Student: The target is head decoration protein: MSYAYEQAPARAGELGKGNLASAKTTAEKVTGKVKAGEFVALNPAGGVKALSAKTDVLAGVVLASRIRDEWPEGELVDVMHIGTGDAIWVNIAPEKTVSRGSKVFVLTTGGEGKTGAIQGETDANAIETGYTVIDVKGQLAMITKL

The starting minibinder is: MLELLMKARAFRALVRQGKVSPKEKEALLAAFARQYVVDIQEWLRLWRELLAARRSGDGRRAAELEREIEEFDRQDDEFRAIYREVQ

Tutor: All the structures and effects on binding we discuss are computed, not measured.

Student: The first trial changes the binder's phenylalanine 79 to methionine. Phe79 rests against target Leu20. What happens?

Tutor: The mutation is predicted to destabilize the complex. Met79 only grazes Leu20, and binder Arg80 loses its contact there too. The ring probably covers that leucine better here.

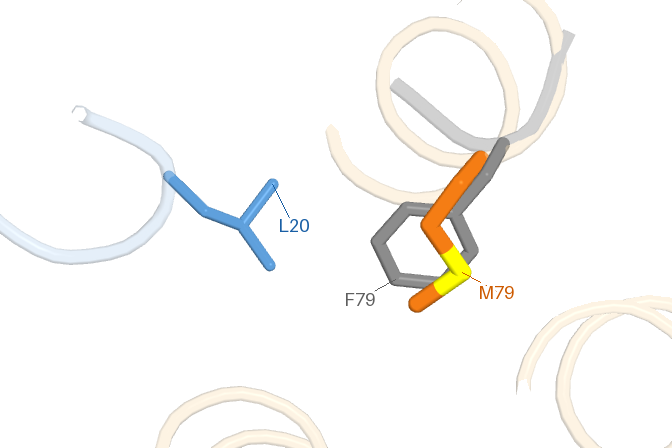
Phenylalanine 79 to methionine beside Leu20, with the old side chain gray, the new one orange and target residues blue. Here and below, any dashes link polar atoms that lie close in one sampled model; the text counts only contacts that most of the models share.

Student: What about arginine 80 to histidine? Arg80 hydrogen-bonds to the backbone of target Gly16 and touches Leu20.

Tutor: That is predicted to destabilize the complex greatly. No reliable binding arrangement emerges, so I can only suggest that a short, stiff ring fits this spot poorly.

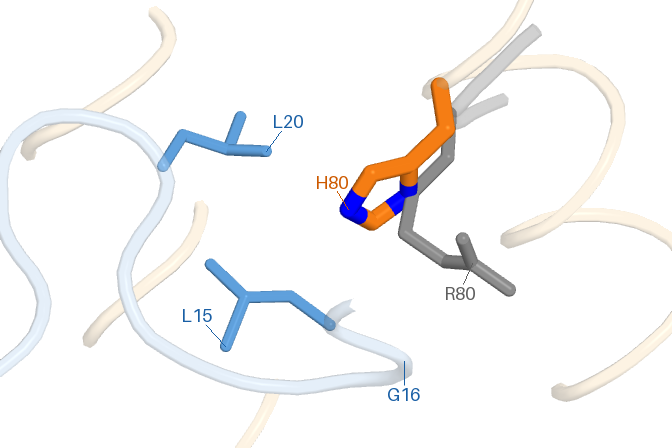
Arginine 80 to histidine, with target Leu15, Gly16 and Leu20.

Student: And isoleucine 40 to asparagine with aspartate 76 to glutamate? Ile40 lies against target Lys17 and Gly18, while Asp76 forms a salt bridge with Lys17.

Tutor: The pair is predicted to destabilize the complex. Both new side chains engage Lys17, but binder Asp73 loses its bridge to it, and binder Tyr36 and Ala81 lose contacts. Those losses may outweigh the gains.

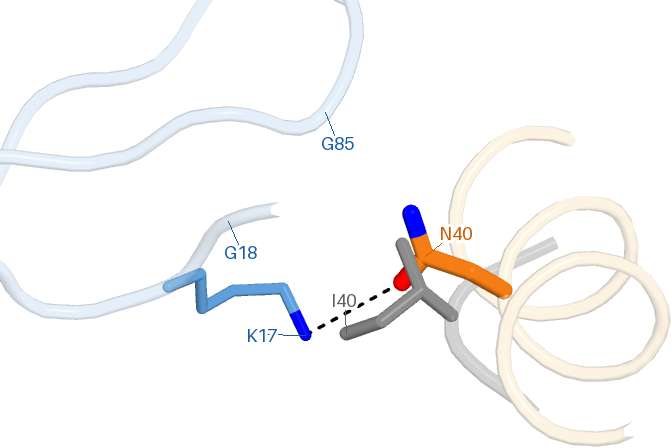
Isoleucine 40 to asparagine, with target Lys17, Gly18 and Gly85.

Student: Suppose we change alanine 33 to glutamate and arginine 80 to glutamine. Ala33 just brushes target Leu20, and Arg80 contacts Gly16 and Leu20.

Tutor: Predicted stability is about unchanged, so we keep the starting design. Glu33 stays peripheral, Gln80 skims target Gly18 and Leu20, and binder Tyr36 gains a hydrogen bond to Gly18's backbone. Arginine seems replaceable, at least in this combination.

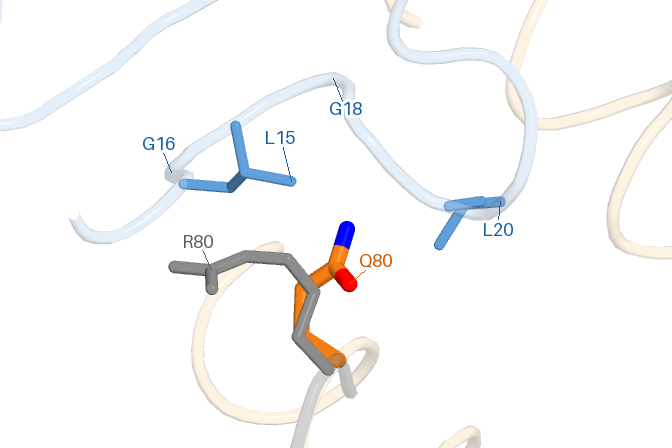
Arginine 80 to glutamine, with target Leu15, Gly16, Gly18 and Leu20.

Student: Next come leucine 44 to valine and aspartate 73 to glutamate. Leu44 touches target Thr84, Gly85 and Leu146; Asp73 pairs with target Lys17 and Arg100.

Tutor: Together they are predicted to stabilize the complex, and both carry forward. Val44 retains Thr84 and Leu146, while Glu73 bridges to Arg100 and leans on Lys17. Binder Asp77 now pairs with Lys17, and binder Tyr36 and Arg48 gain hydrogen bonds to the target backbone. The helices may sit better, though neither mutation can take the credit alone.

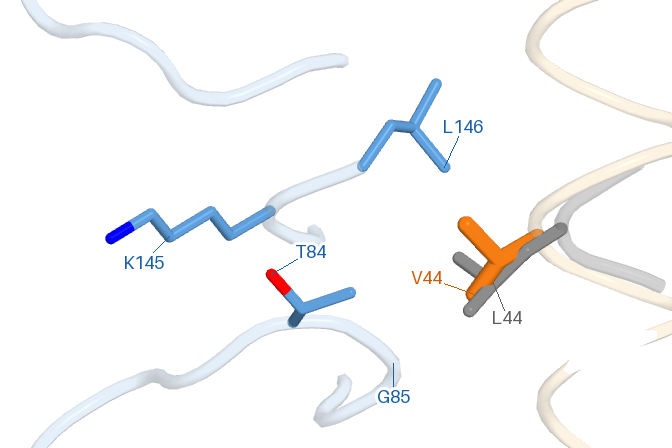
Leucine 44 to valine, with target Thr84, Gly85, Lys145 and Leu146.

Student: On that design, what does isoleucine 40 to asparagine do by itself? Ile40 now contacts target Gly18.

Tutor: It is predicted to stabilize the complex and joins the best design so far. Asn40 hydrogen-bonds to target Lys17 and the backbone of Gly85, although binder Glu73 and Asp77 release Lys17. An amide probably suits these polar groups, which isoleucine cannot hydrogen-bond with.

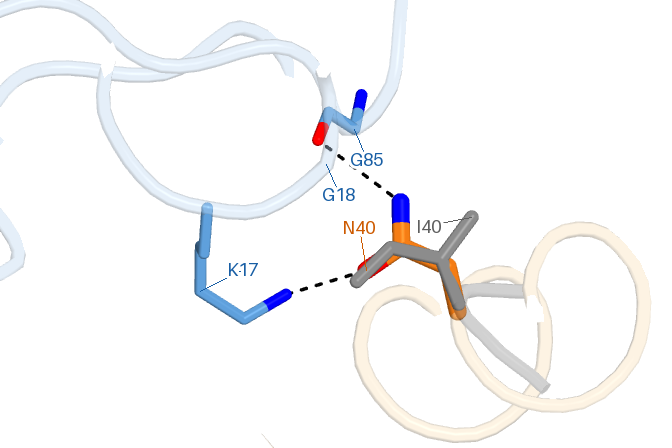
Isoleucine 40 to asparagine, with target Lys17, Gly18 and Gly85.

Student: How about glutamate 71 to proline with glutamate 73 to tyrosine? Glu71 has no lasting target contact, and Glu73 pairs with target Arg100.

Tutor: These are predicted to destabilize the complex severely, leaving no trustworthy pose. Proline may distort the third helix, and tyrosine lacks the charge for the salt bridge. Either could be responsible.

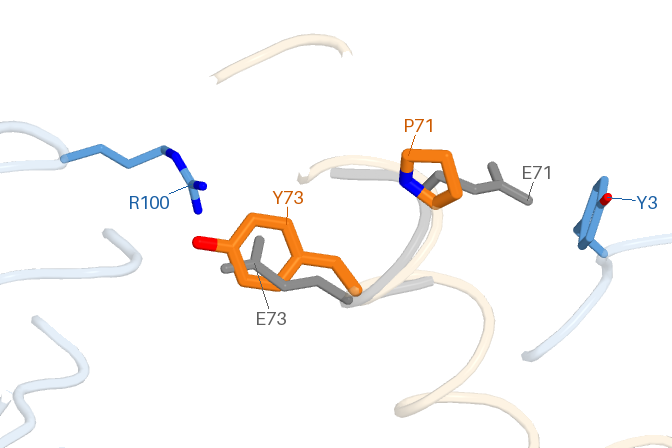
Glutamate 73 to tyrosine and glutamate 71 to proline, laid onto the earlier pose near target Tyr3 and Arg100.

Student: Take aspartate 76 to alanine and arginine 80 to methionine. Both currently touch target Lys17, Asp76 through a salt bridge.

Tutor: The prediction is a strongly destabilized complex. Ala76 makes no consistent contact, and Met80 lies against target Leu20. Binder Asn40 and Trp43 also lose Lys17, although Asp77 picks it up. The acid at 76 may help position that lysine for its neighbours.

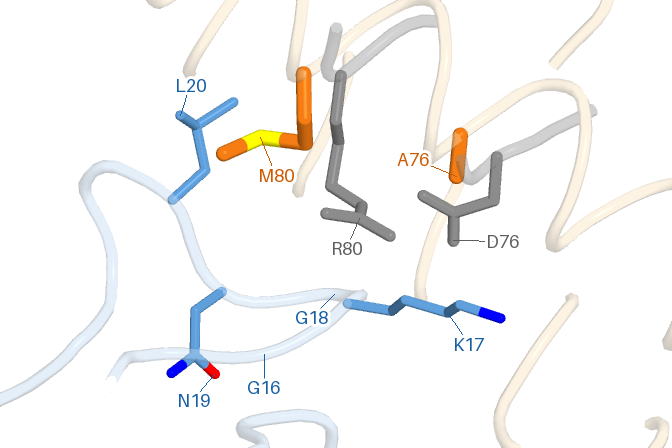
Arginine 80 to methionine and aspartate 76 to alanine, with target Gly16 through Leu20.

Student: What of glutamate 71 to proline with glutamate 78 to arginine? Glu71 is off the interface, while Glu78 rests on target Tyr5.

Tutor: This is predicted to destabilize the complex greatly, with no dependable arrangement. A proline within the helix is again suspect, but the charge reversal could also contribute.

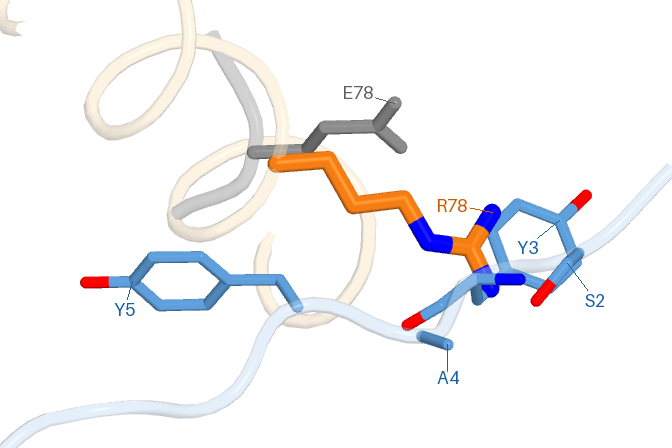
Glutamate 78 to arginine, laid onto the earlier pose near target Ser2, Tyr3, Ala4 and Tyr5.

Student: Then aspartate 76 to asparagine and phenylalanine 79 to histidine? The originals contact target Lys17 and Leu20, respectively.

Tutor: They are predicted to destabilize the complex sharply. Asn76 hardly reaches Lys17, His79 has no steady partner, and binder Arg80 sits near the like-charged lysine. Losing the acid may leave that repulsion unbalanced, while histidine offers less nonpolar cover for Leu20.

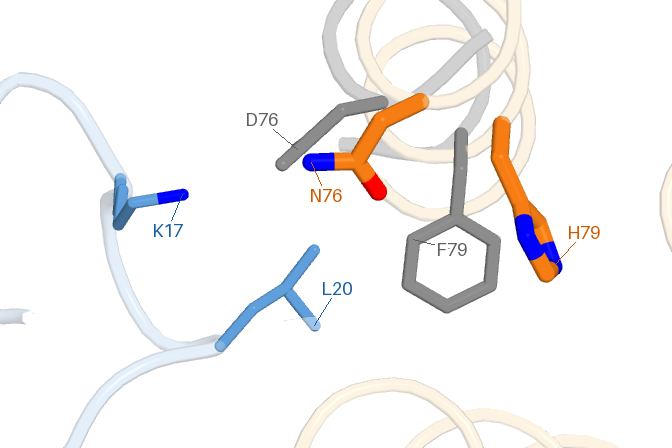
Aspartate 76 to asparagine and phenylalanine 79 to histidine, with target Lys17 and Leu20.

Student: Consider tryptophan 43 to aspartate and tyrosine 83 to asparagine. Trp43 spans target Lys17, Gly85, Ile134 and Thr144, and Tyr83 touches Leu20.

Tutor: The complex is predicted to be heavily destabilized, and its arrangement becomes uncertain. Two small polar groups presumably cannot replace the broad packing surfaces of these rings, though their separate contributions are unknown.

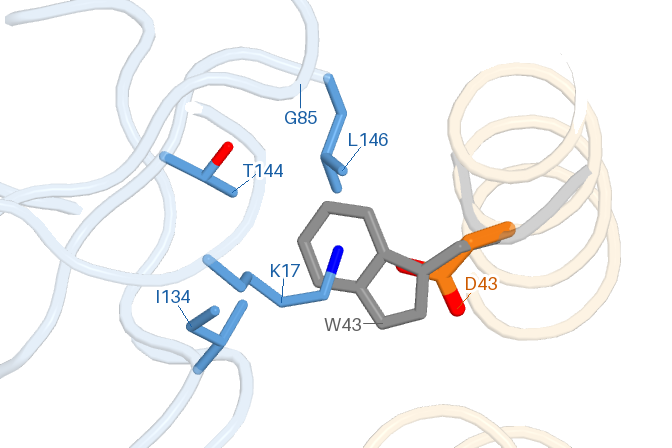
Tryptophan 43 to aspartate, laid onto the earlier pose with target Lys17, Gly85, Ile134, Thr144 and Leu146.

Student: What does phenylalanine 79 to methionine do in the best design so far? Phe79 still lies against target Leu20.

Tutor: Here too it is predicted to destabilize the complex. Met79 scarcely meets Leu20, and binder Asn40 loses its hydrogen bond to target Lys17. New contacts from binder Glu73 and Asp77 apparently do not compensate.

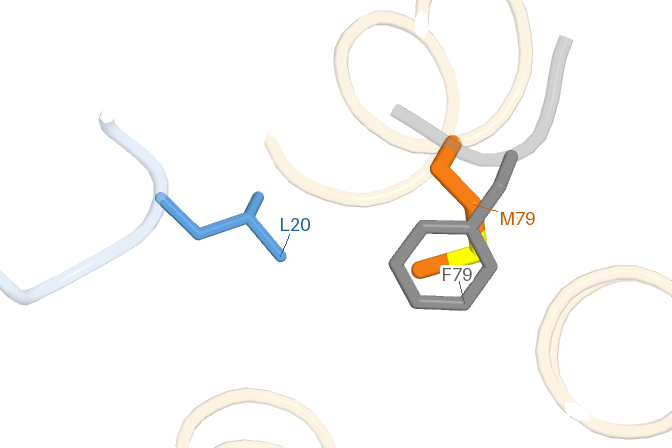
Phenylalanine 79 to methionine, with target Leu20.

Student: And aspartate 76 to glutamate together with phenylalanine 79 to methionine? Asp76 bridges to target Lys17, and Phe79 touches Leu20.

Tutor: This combination is predicted to stabilize the complex, so both are kept. Glu76 holds the bridge and also reaches Leu20, which Met79 only brushes. Binder Arg80 regains Leu20, and Tyr36 shifts from target Gly18 to Lys17 and Ala21. Since methionine alone was unfavorable, the longer acid probably supplies the benefit in this setting, though its earlier pairing with Asn40 shows that context matters.

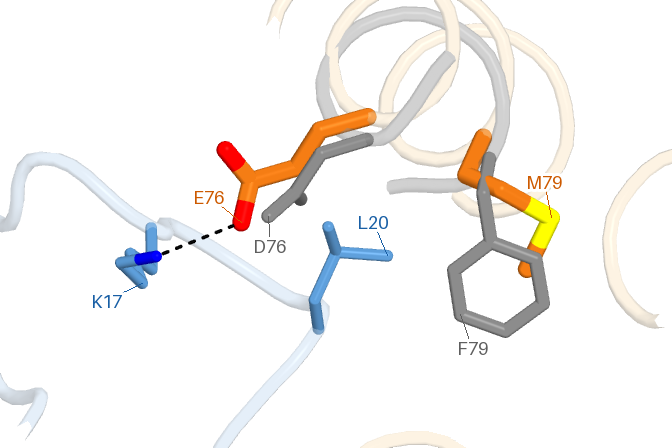
Aspartate 76 to glutamate and phenylalanine 79 to methionine, with target Lys17 and Leu20.

Student: What about isoleucine 69 to alanine and glutamine 87 to lysine? Ile69 lightly touches target Arg100, and Gln87 grazes target Asn19.

Tutor: They are predicted to destabilize the complex greatly, with no credible pose. Such faint contacts do not explain it; Ile69 might support the binder's own fold.

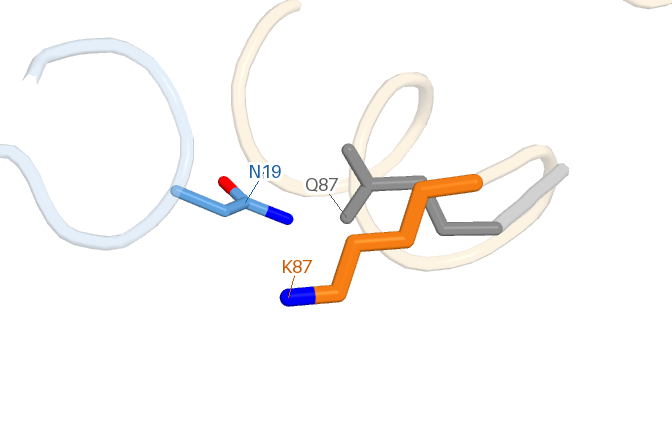
Glutamine 87 to lysine, laid onto the earlier pose near target Asn19.

Student: And valine 44 to threonine? Val44 sits against target Thr84 and Leu146.

Tutor: That mutation is predicted to destabilize the complex strongly. Thr44 keeps Leu146 but loses Thr84, and binder Glu76 slips off target Leu20. Threonine resembles valine in shape, so the likely trouble is a hydroxyl where nonpolar packing is preferred.

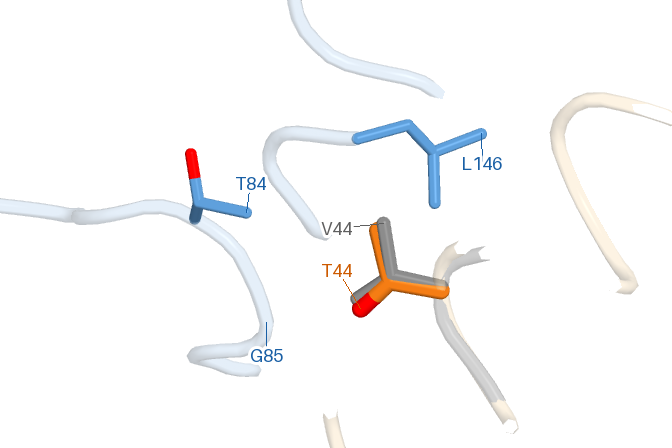
Valine 44 to threonine, with target Thr84, Gly85 and Leu146.

Student: How do arginine 16 to leucine and glutamate 78 to aspartate fare? Binder Arg16 has no regular target contact, and Glu78 now only skims target Tyr5.

Tutor: Predicted stability stays about the same, and neither is kept. Neither new residue holds a contact, and binder Ala81 leaves Tyr5, suggesting that this edge contributes little.

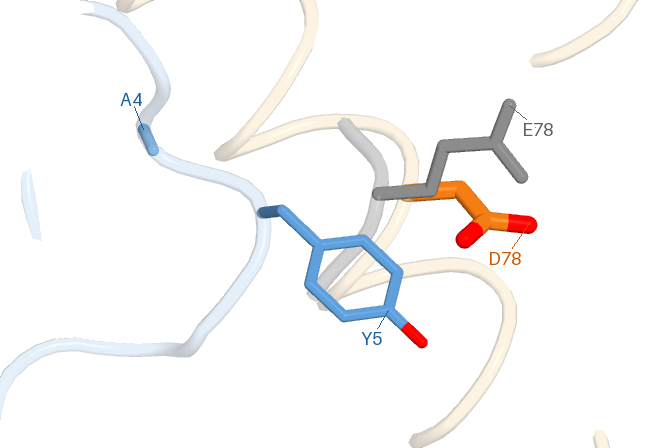
Glutamate 78 to aspartate, with target Ala4 and Tyr5.

Student: Which design comes out best overall?

Tutor: The one carrying Asn40, Val44, Glu73, Glu76 and Met79. These are predicted to stabilize the complex greatly relative to the start, with a confidently modelled interface. Its sequence is: MLELLMKARAFRALVRQGKVSPKEKEALLAAFARQYVVDNQEWVRLWRELLAARRSGDGRRAAELEREIEEFERQEDEMRAIYREVQ

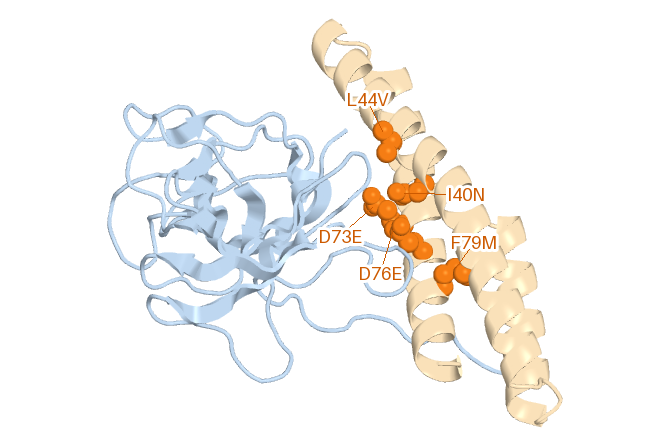
The whole final complex, with the target pale blue, the binder pale orange and the changed side chains as orange spheres.

Student: So what does this target want from a binder?

Tutor: The predictions favor polar partners around target Lys17: an acid at binder position 76, plus hydrogen bonds from Asn40 and Tyr36. Target Arg100 is met by Glu73 and, at its backbone, by Arg54, all from the binder.

They also favor nonpolar packing on the binder's second helix, with Val44 against target Thr84 and Leu146, and Trp43 and Trp47 over target Ile134 and its surroundings. Trp47 and Arg54 are never varied, so their roles rest on contacts alone. Target Leu20 is covered by binder Tyr36, Glu76, Arg80 and Tyr83, and methionine at 79 is favored only alongside Glu76.

The predictions argue against threonine at 44 and histidine at 80. Less certainly, because these come from paired mutations, they discourage removing the acid at 73 or 76, replacing the rings at 43 and 83 with small polar groups, trimming Ile69, and putting proline in the third helix.